Designing a nanobody against a molybdate-binding periplasmic protein

The target is a molybdate-binding periplasmic protein from Pirellulaceae, possibly just one domain of it: MIVFESKHVLHWSIWVLTLAALLPGCLSKSRSEAPTVVILGAASTKDLLEEIAAAAQKTLDSPTKIEISTGPSHALAQQILSGAPADIYVSANRRWAQAIVDADLASESIHWLANSIVVIVPADSPLQIDRLEDLTSDQVKRVAIAGENVPAGIYSKQALTYYQLWQPLSDSGKIIRGHDVRSTLAYAERGEVDAAIVYATDARLTDSVRVIARFAPASHSPIVYPLVRMRSGSDASEQIYQFFQGSEAQEIAQRYGFQALAFDPEKE

The starting binder is a 115-residue nanobody (VHH): QVQLQESGGGLVQAGGSLRLSCAASGSSFRGAIFTWYRQAPGKQREWVATMLSETVLYYASSVEGRFTLSRDNAKNTVYLQMNSLKPEDTAVYYCNLDPGFKDYWGQGTQVTVSS

Predicted structure:
């Protein structure tokens, strides 16, 4: 009993191939259909980014979810270079933004903000620490500085080297490395170190520390925060990126103590 | 395809003044970082001054109070006004422009300060 299956088998195979060819295209979603903007930002920009993003949310023509993750700029750059999704990246130095640009992952990059570094101590510290040179005093056991690839750590090493303090502090084993500048701040806030080096903007966020010294501008590279728009960024990210360059974002940044560098008068 | 053209160098007696210009062509550089460097014979290139914005200006300690940065956005030109010049200011002066993507260098302009 042999049935003529050749026509039915070919007909069935044609239908199966036709269905298979249609399914992948119909189920595919494009990135432009997702209403989420992902911002990866330097740890020092956490509070600023949260406030600016909330303000930007109010001005958008359509619902958009804004997701913010902050951390050390070098780690965020490595995540992006390894394929992590991001629409906007904010670095605390030019080096880590340049890594994204050199990988051809940026559609735009501008110099957005400036800052400065300061030496802080716990607000209730009993130590007589009044000058940069006092960091090498026997009374100072632990100095918190962000990690060697973290922008705040890089700037701190440059500045301490200029004052001839880096090698003595390093050789004496006093340096405690922070994961990022905010964990570095937290060591000082909790009294776990005798001094720390952080941004002036970080020091403004808390009464648990006091500033005892500043660094001459010539002692380090200019502290610049590039604002990077990713090439893979959604269409929604353009409005957010432009809002960050507008007058409202500039006013917010100045309240946190940042110096705003980029200004687009067409966004007023 | 940004190009930088430096000018304003020359020979001047100590105590004199020069104004260096760096004119950009090929794009606007509003919001760009502008830096002057200099290199004397047999020495490493040294940083002179940086403009982050029209109001955020940094100077090397050796030139602070004598040199002044300014810009003319309509001409896409930045300036270094050099007053009270000293023989140790003798160098080739280079401008660097960083608009946020790639930095650009001028060819340099010679400044010679005689005693």
């Amino acid at each position: 009993m042999i049935v003529f299956e050749s026509k039915h088998v070919l007909h069935w195979s044609i239908w199966v191939l036709t269905l298979a060819a249609l399914l992948p295209g119909c189920l595919s979603k494009s990135r432009s259909e997702a209403p989420t903007v992902v911002i990866l930002g330097a740890a020092s920009t956490k509070d600023l980014l949260e406030e600016i993003a909330a303000a930007a949310q109010k001005t958008l023509d359509s619902p958009t979810k804004i997701e913010i993750s902050t951390g050390p700029s070098h780690a965020l750059a490595q995540q992006i270079l390894s394929g992590a999704p991001a629409d906007i990246y904010v670095s605390a130095n030019r080096r880590w933004a340049q890594a994204i640009v050199d990988a051809d992952l940026a559609s735009e990059s501008i110099h957005w903000l400036a800052n400065s570094i300061v030496v802080i101590v716990p607000a209730d510290s009993p130590l007589q620490i009044d000058r940069l040179e006092d960091l090498t005093s026997d009374q100072v056991k632990r100095v918190a500085i962000a990690g060697e690839n973290v922008p705040a750590g890089i700037y701190s090493k440059q500045a301490l080297t200029y004052y001839q303090l880096w090698q003595p502090l390093s050789d004496s084993g006093k340096i405690i490395r922070g994961h990022d500048v905010r964990s570095t701040l937290a060591y000082a806030e909790r009294g776990e170190v005798d001094a720390a080096i952080v941004y002036a903007t970080d020091a403004r966020l808390t009464d648990s520390v006091r500033v005892i010294a500043r660094f001459a501008p010539a002692s380090h590279s200019p502290i610049v925060y590039p604002l990077v728009r990713m090439r893979s960024g959604s269409d929604a990210s353009e409005q957010i990126y432009q809002f960050f360059q507008g007058s409202e974002a500039q006013e917010i940044a100045q309240r946190y103590g940042f110096q705003a560098l980029a200004f687009d008068p067409e966004k007023e | 395809q940004v190009q930088l053209q430096e000018s304003g160098g020359g020979l001047v007696q100590a105590g004199g003044s020069l104004r260096l210009s760096c004119a950009a062509s090929g794009s606007s550089f509003r919001g760009a970082i502008f830096t002057w460097y200099r290199q004397a014979p047999g020495k490493q290139r040294e940083w002179v001054a940086t403009m982050l914005s029209e109001t955020v200006l940094y100077y090397a300690s050796s030139v602070e109070g004598r040199f002044t940065l300014s810009r003319d956005n309509a001409k896409n030109t930045v300036y270094l006004q050099m007053n009270s010049l000293k023989p140790e200011d003798t160098a080739v002066y280079y401008c660097n422009l960083d608009p946020g993507f790639k930095d650009y260098w001028g060819q340099g302009t010679q400044v010679t300060v005689s005693s």

The site on the target takes in helix residues Arg94, Ala97, Gln98 and Val101, a strand running from Ser109 to His111, and a largely nonpolar stretch including Pro217, Ala218, Pro222, Val224 and Pro226. Gln259 through Pro265 and Gln245 complete it. The binder's CDR3 faces the Arg94 and Ser109 side, CDR2 lies over Pro222, and CDR1 sits by His111.

All structures and binding effects here are computed predictions, not measurements. Numbering is sequential along each chain, with no antibody scheme applied. Each round modifies the current lead, which is initially the starting binder.

Round 1. G31L puts a side chain on a CDR1 glycine that only grazes the target's His111. For this variant, we'd expect binding to be much weaker than the current lead's. No reliable bound arrangement emerges, so there are no new contacts to inspect. Leucine may be too large for the space beside the target, or the loop may need a backbone shape that glycine allows.

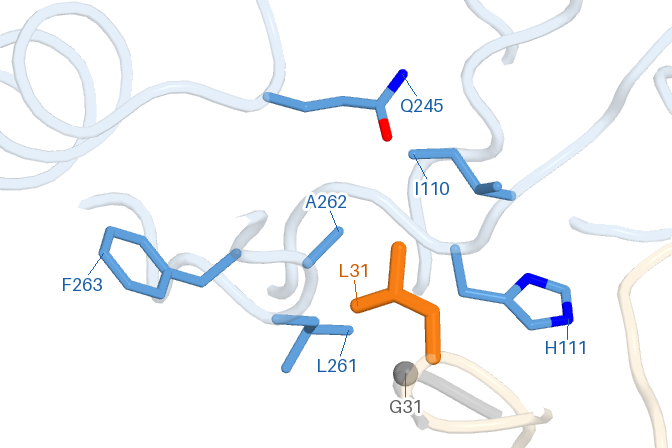
G31L overlaid on the lead's pose near target Ile110, His111, Leu261 and Ala262, with the old residue in gray, the new side chain in orange and target residues in blue. Only one of the repeated predictions is pictured each time, with dashes for its possible hydrogen bonds; the text counts only contacts that most of the models share.

Round 2. D98W replaces a CDR3 aspartate that forms a salt bridge with target Arg94 and both hydrogen-bonds to and rests against His111. Predicted affinity drops sharply, and the complex cannot be modelled with confidence. Tryptophan has no charge to pair with arginine and needs far more room, either of which could disrupt this polar junction.

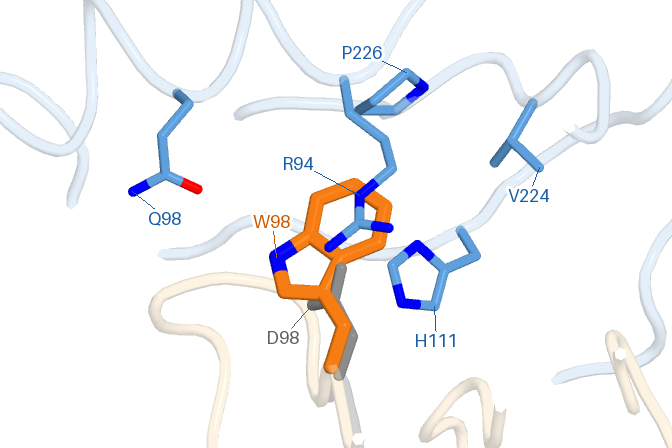
D98W with target Arg94, Gln98, His111, Val224 and Pro226.

Round 3. T50V + L52D changes two CDR2 residues. Thr50 touches target Pro222, while Leu52 lies against Pro222, Val224 and Leu261. Benchmarked against the current lead, the variant ranks far lower for predicted binding. Again there is no dependable pose. Placing a carboxylate against nonpolar side chains costs it its surrounding water with little in return, which makes L52D the likelier cause, though neither substitution is tested alone.

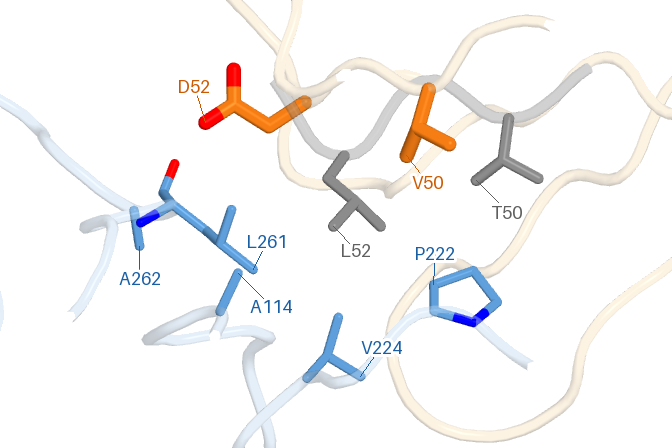
T50V + L52D with target Ala114, Pro222, Val224 and Leu261.

Round 4. Y58W + G100L alters Tyr58 in CDR2, which sits on target Pro217 and Pro222, and Gly100 in CDR3, whose backbone hydrogen-bonds to target Ser109. With these substitutions, the binder is predicted to hold the target less strongly. Trp58 touches only Pro217, and Leu100 leans on Ser109 without the hydrogen bond. Binder Leu52 also loses Pro222, while binder Trp47 gains Pro217 and binder Asp103 forms a salt bridge with Arg94. Poorer coverage of Pro222 and the missing hydrogen bond may outweigh those gains, but the blame can't be divided.

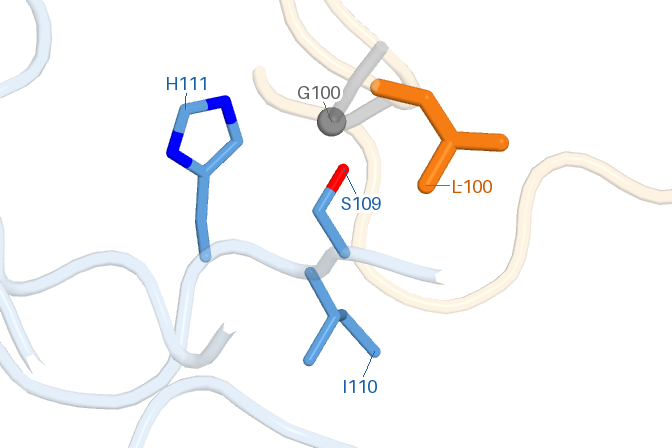
G100L with target Ser109, Ile110 and His111.

Round 5. E54S + F101L changes Glu54 in CDR2, which has no lasting target contact, and Phe101 in CDR3, which touches target Val101 and Glu108 and makes a backbone hydrogen bond to target Gln98. Our model suggests that the pair enhances recognition of the target, and it becomes the current lead. Ser54 stays out of contact. Leu101 keeps the Gln98 bond and settles among target Arg94, Ala97, Val101, His111 and Pro226, while binder Asp103 pairs with Arg94. Better seating of CDR3 between helix and strand is a plausible explanation, although removing the charge at 54 could contribute.

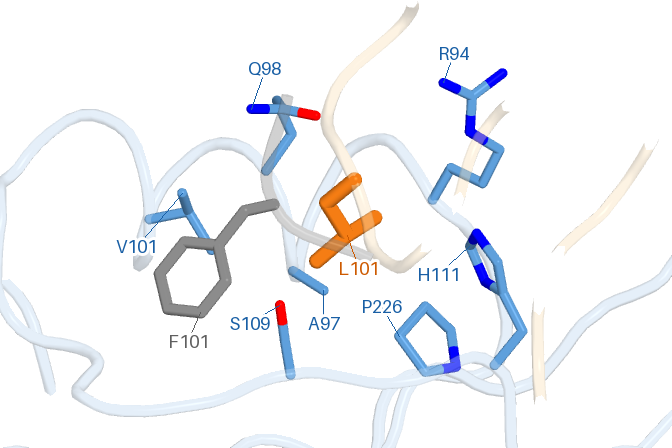
F101L with target Arg94, Ala97, Gln98, Val101, His111 and Pro226.

Round 6. F29W + D98Q swaps Phe29, a CDR1 residue with no consistent target contact, along with the aspartate that engages target Arg94 and His111. Here we'd expect much weaker binding than the current lead's. Trp29 makes no stable contact either. The new binder Gln98 touches and hydrogen-bonds to Arg94, but the salt bridge and the His111 interactions are gone. Binder Gly100 loses its bond to Ser109, and Leu101 loses both His111 and its bond to target Gln98. Taken with round 2, this suggests that Asp98 positions the whole loop, though an effect of F29W can't be excluded.

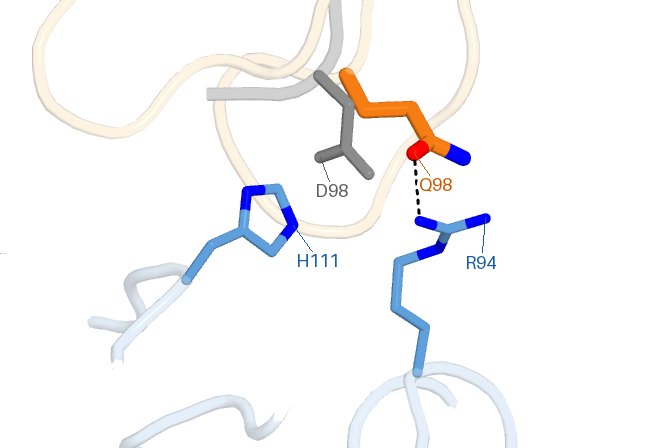
D98Q with target Arg94 and His111.

Round 7. S54R introduces a positive charge at a CDR2 position that is not steadily touching the target. Predicted affinity stays about the same, so the lead keeps Ser54. Arg54 forms a salt bridge with target Glu266, and binder Arg30 hydrogen-bonds to the backbones of target Gln245 and Ala262. Polar contacts at an interface's edge compete with water and restrain flexible side chains, which may be why these bring no clear benefit.

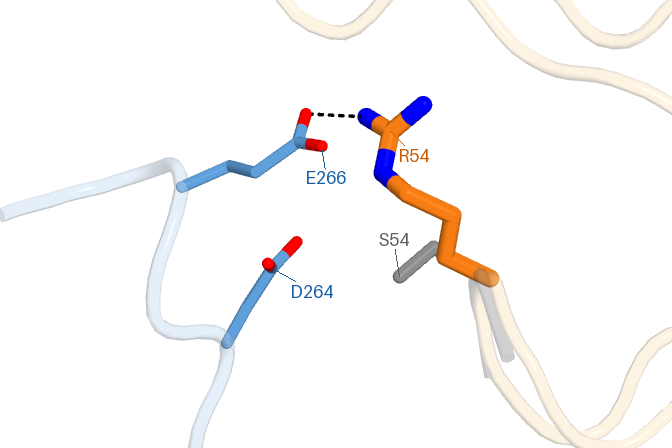
S54R with target Asp264 and Glu266.

Round 8. Y58N removes the aromatic ring that rests on target Pro217 and Pro222. Compared with the current lead, the variant ranks about equally for predicted binding and is not kept. Asn58 retains only Pro217, and binder Leu52 loses touch with Val224. Evidently the ring is dispensable here, so losing the contact between position 58 and Pro222 is unlikely to explain round 4 by itself.

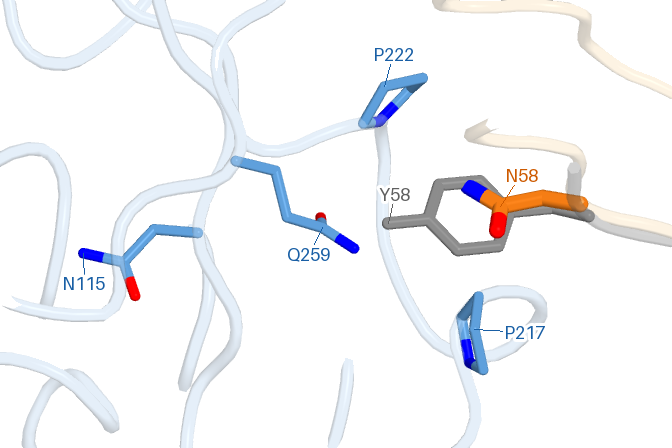
Y58N with target Asn115, Pro217, Pro222 and Gln259.

Round 9. G31L + L52R changes Gly31, now brushing target Ile110, His111, Leu261 and Ala262, and Leu52, which covers target Pro222, Val224 and Leu261. Edited this way, the binder is expected to bind far less strongly. The prediction offers no trustworthy pose. Arginine, like aspartate, seems a poor match for that nonpolar patch. However, G31L alone produced a similar result in round 1, so this says little about position 52 itself.

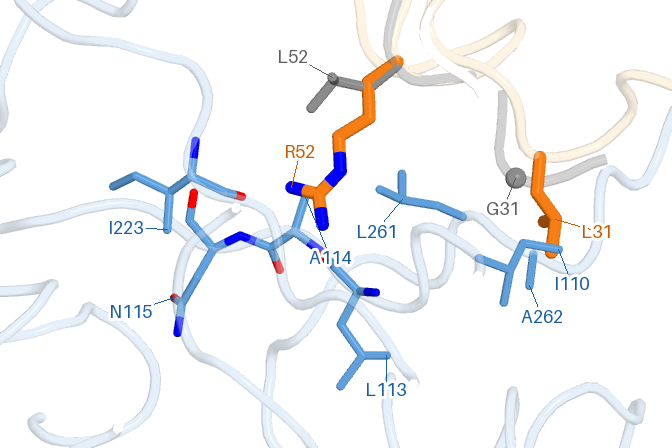
G31L + L52R overlaid on the lead's pose, with target Ile110, Leu113, Ala114, Ile223, Leu261 and Ala262.

Round 10. G100S + L101F alters Gly100, bonded through its backbone to target Ser109, and restores phenylalanine where Leu101 sits among target Arg94, Ala97, Val101, His111 and Pro226 and bonds to Gln98. The model suggests little effect on recognition, and the lead is unchanged. Ser100 hydrogen-bonds to Ser109, including its backbone. Phe101 occupies much the same pocket as leucine, trading target Val101 for Ser109 and making backbone bonds to Arg94 and Gln98. Binder Tyr58 also gains a hydrogen bond to Gln259. The pocket apparently accepts either hydrophobic residue, at least with serine next door.

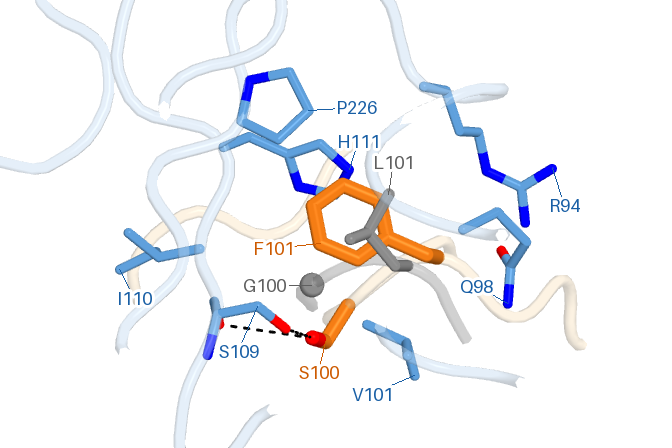
G100S + L101F with target Arg94, Gln98, Val101, Ser109, His111 and Pro226.

Round 11. F29G + V56L strips the side chain from Phe29, which has no persistent target contact, and enlarges Val56 in CDR2, which touches target Gln259. For this variant, we'd expect stronger binding than the current lead's, so both substitutions carry forward. Gly29 remains out of contact, Leu56 still touches Gln259, and binder Leu101 adds Ser109. These small changes don't really explain the gain. Leucine might fit Gln259 more closely, or glycine might let CDR1 relax.

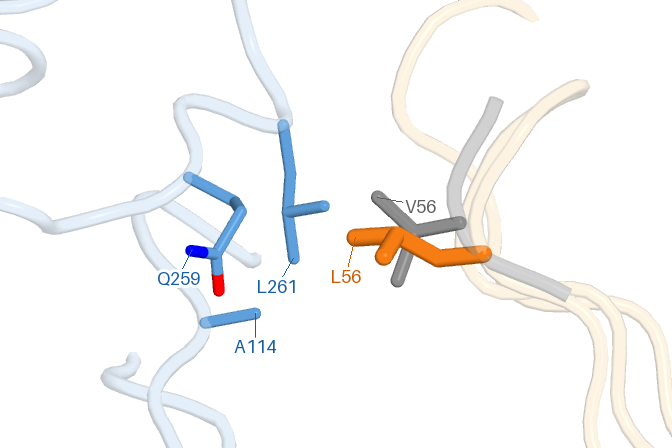
V56L with target Ala114, Gln259 and Leu261.

Round 12. P99Q + G100L replaces Pro99, which only skims target Ser109, Ile110 and His111, and Gly100 with its backbone bond to Ser109. Predicted affinity is essentially unchanged, and neither substitution is kept. Gln99 finds no regular partner, while Leu100 preserves the Ser109 bond, unlike in round 4. Binder Arg30 gains Ile110, and Leu101 gains a backbone bond to Arg94 but loses target Val101. Position 100 therefore seems able to carry a sizeable side chain when its backbone still reaches Ser109.

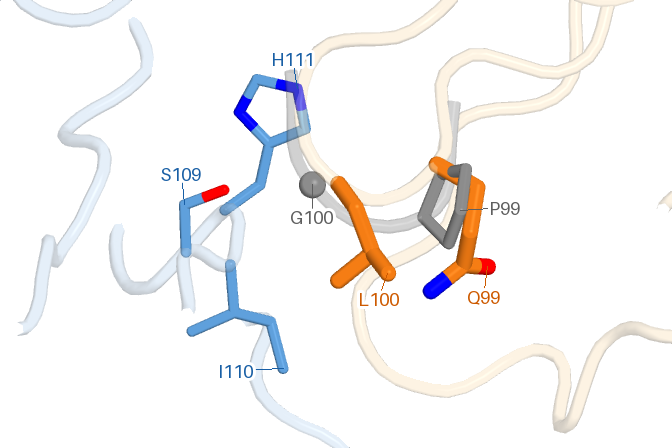
P99Q + G100L with target Ser109, Ile110 and His111.

Round 13. P99W puts a large aromatic residue in place of the same proline, with its marginal contacts to target Ser109 through His111. Set against the current lead, it ranks higher for predicted binding and takes over as lead. Trp99 itself makes no sustained target contact, but binder Leu101 gains a backbone bond to Arg94 and now presses against target Gln98. The effect is probably indirect, through the shape of CDR3. Removing proline may not be the whole story, since round 12 does so and gains the same Arg94 bond without improving.

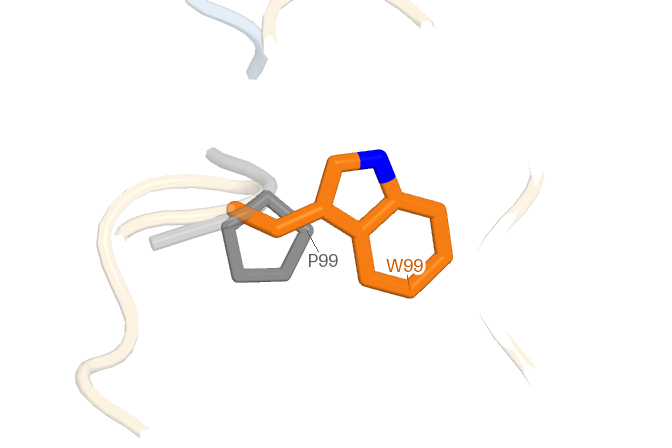
P99W, with no target residue near enough to be drawn.

Round 14. L101F + K102L changes Leu101, which now makes backbone bonds to target Arg94 and Gln98 and fills the space between their helix, the Ser109 strand and Pro226, along with Lys102, which only grazes Arg94. With this pair, the binder is predicted to bind far less strongly. The pose shifts: Phe101 moves to target Val101 and Ala106 through Ser109, pairing backbone to backbone with Ser109, and Leu102 has no stable contact. Binder Ile33 gains Val224 and Gly100 bonds to His111, but Asp103 loses its salt bridge to Arg94. Since phenylalanine is tolerated in round 10, the cause may be K102L or a poor fit of Phe101 in this altered loop.

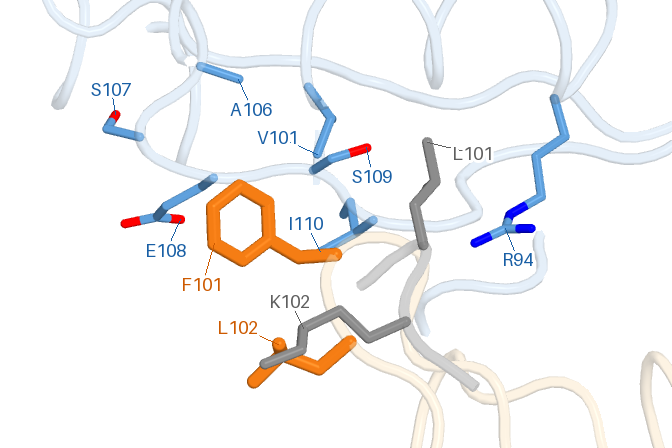
L101F + K102L with target Arg94, Val101 and Ala106 through Ile110.

Round 15. Y58F removes the hydroxyl from the tyrosine lying on target Pro217 and Pro222. Our model suggests that recognition is largely unaffected, and the lead keeps Tyr58. Phe58 touches Pro217 but not Pro222. As with asparagine, holding Pro217 appears to be enough from this position, provided its neighbours stay largely in place.

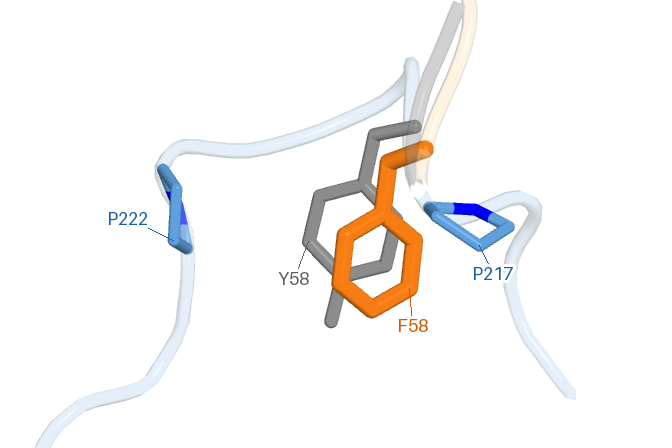
Y58F with target Pro217 and Pro222.

The best design is the lead from round 13, carrying F29G + E54S + V56L + P99W + F101L: QVQLQESGGGLVQAGGSLRLSCAASGSSGRGAIFTWYRQAPGKQREWVATMLSSTLLYYASSVEGRFTLSRDNAKNTVYLQMNSLKPEDTAVYYCNLDWGLKDYWGQGTQVTVSS

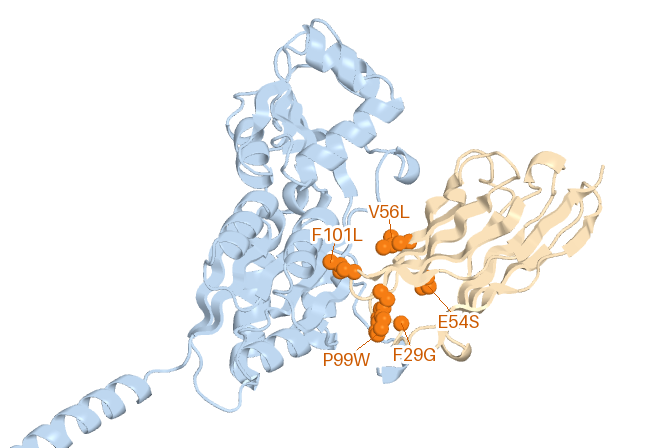
The final complex, with the target in pale blue, the binder in pale orange and the side chains that differ from the start as orange spheres.

This design is predicted to bind far better than the starting nanobody, and its interface is modelled with confidence. Its CDR1 also engages the target, with Gly31 pairing backbone to backbone with Leu261 and Arg30 hydrogen-bonding to Gln245.

So what does this target want? The predictions favor a CDR3 anchored by a short acidic side chain at binder position 98, engaging target Arg94 and His111, with Asp103 also pairing with Arg94. Position 100 can vary, preferably keeping its hydrogen bond to Ser109. Position 101 suits a hydrophobic residue seated between the Arg94 helix, His111 and Pro226, with leucine the more consistent choice. Tryptophan at 99 is favored, apparently indirectly.

In CDR2, the predictions favor keeping Leu52 on target Pro222 and Val224. Leu56 against Gln259 belongs to the best design, as do Gly29 and Ser54, though each arrives with a partner substitution. Position 58 accepts tyrosine, phenylalanine or asparagine, and an extra salt bridge from 54 offers no clear predicted gain. Avoid bulk at Gly31 and loss of the charge at Asp98. On less direct evidence, also avoid a charge at 52 and combining Phe101 with Leu102.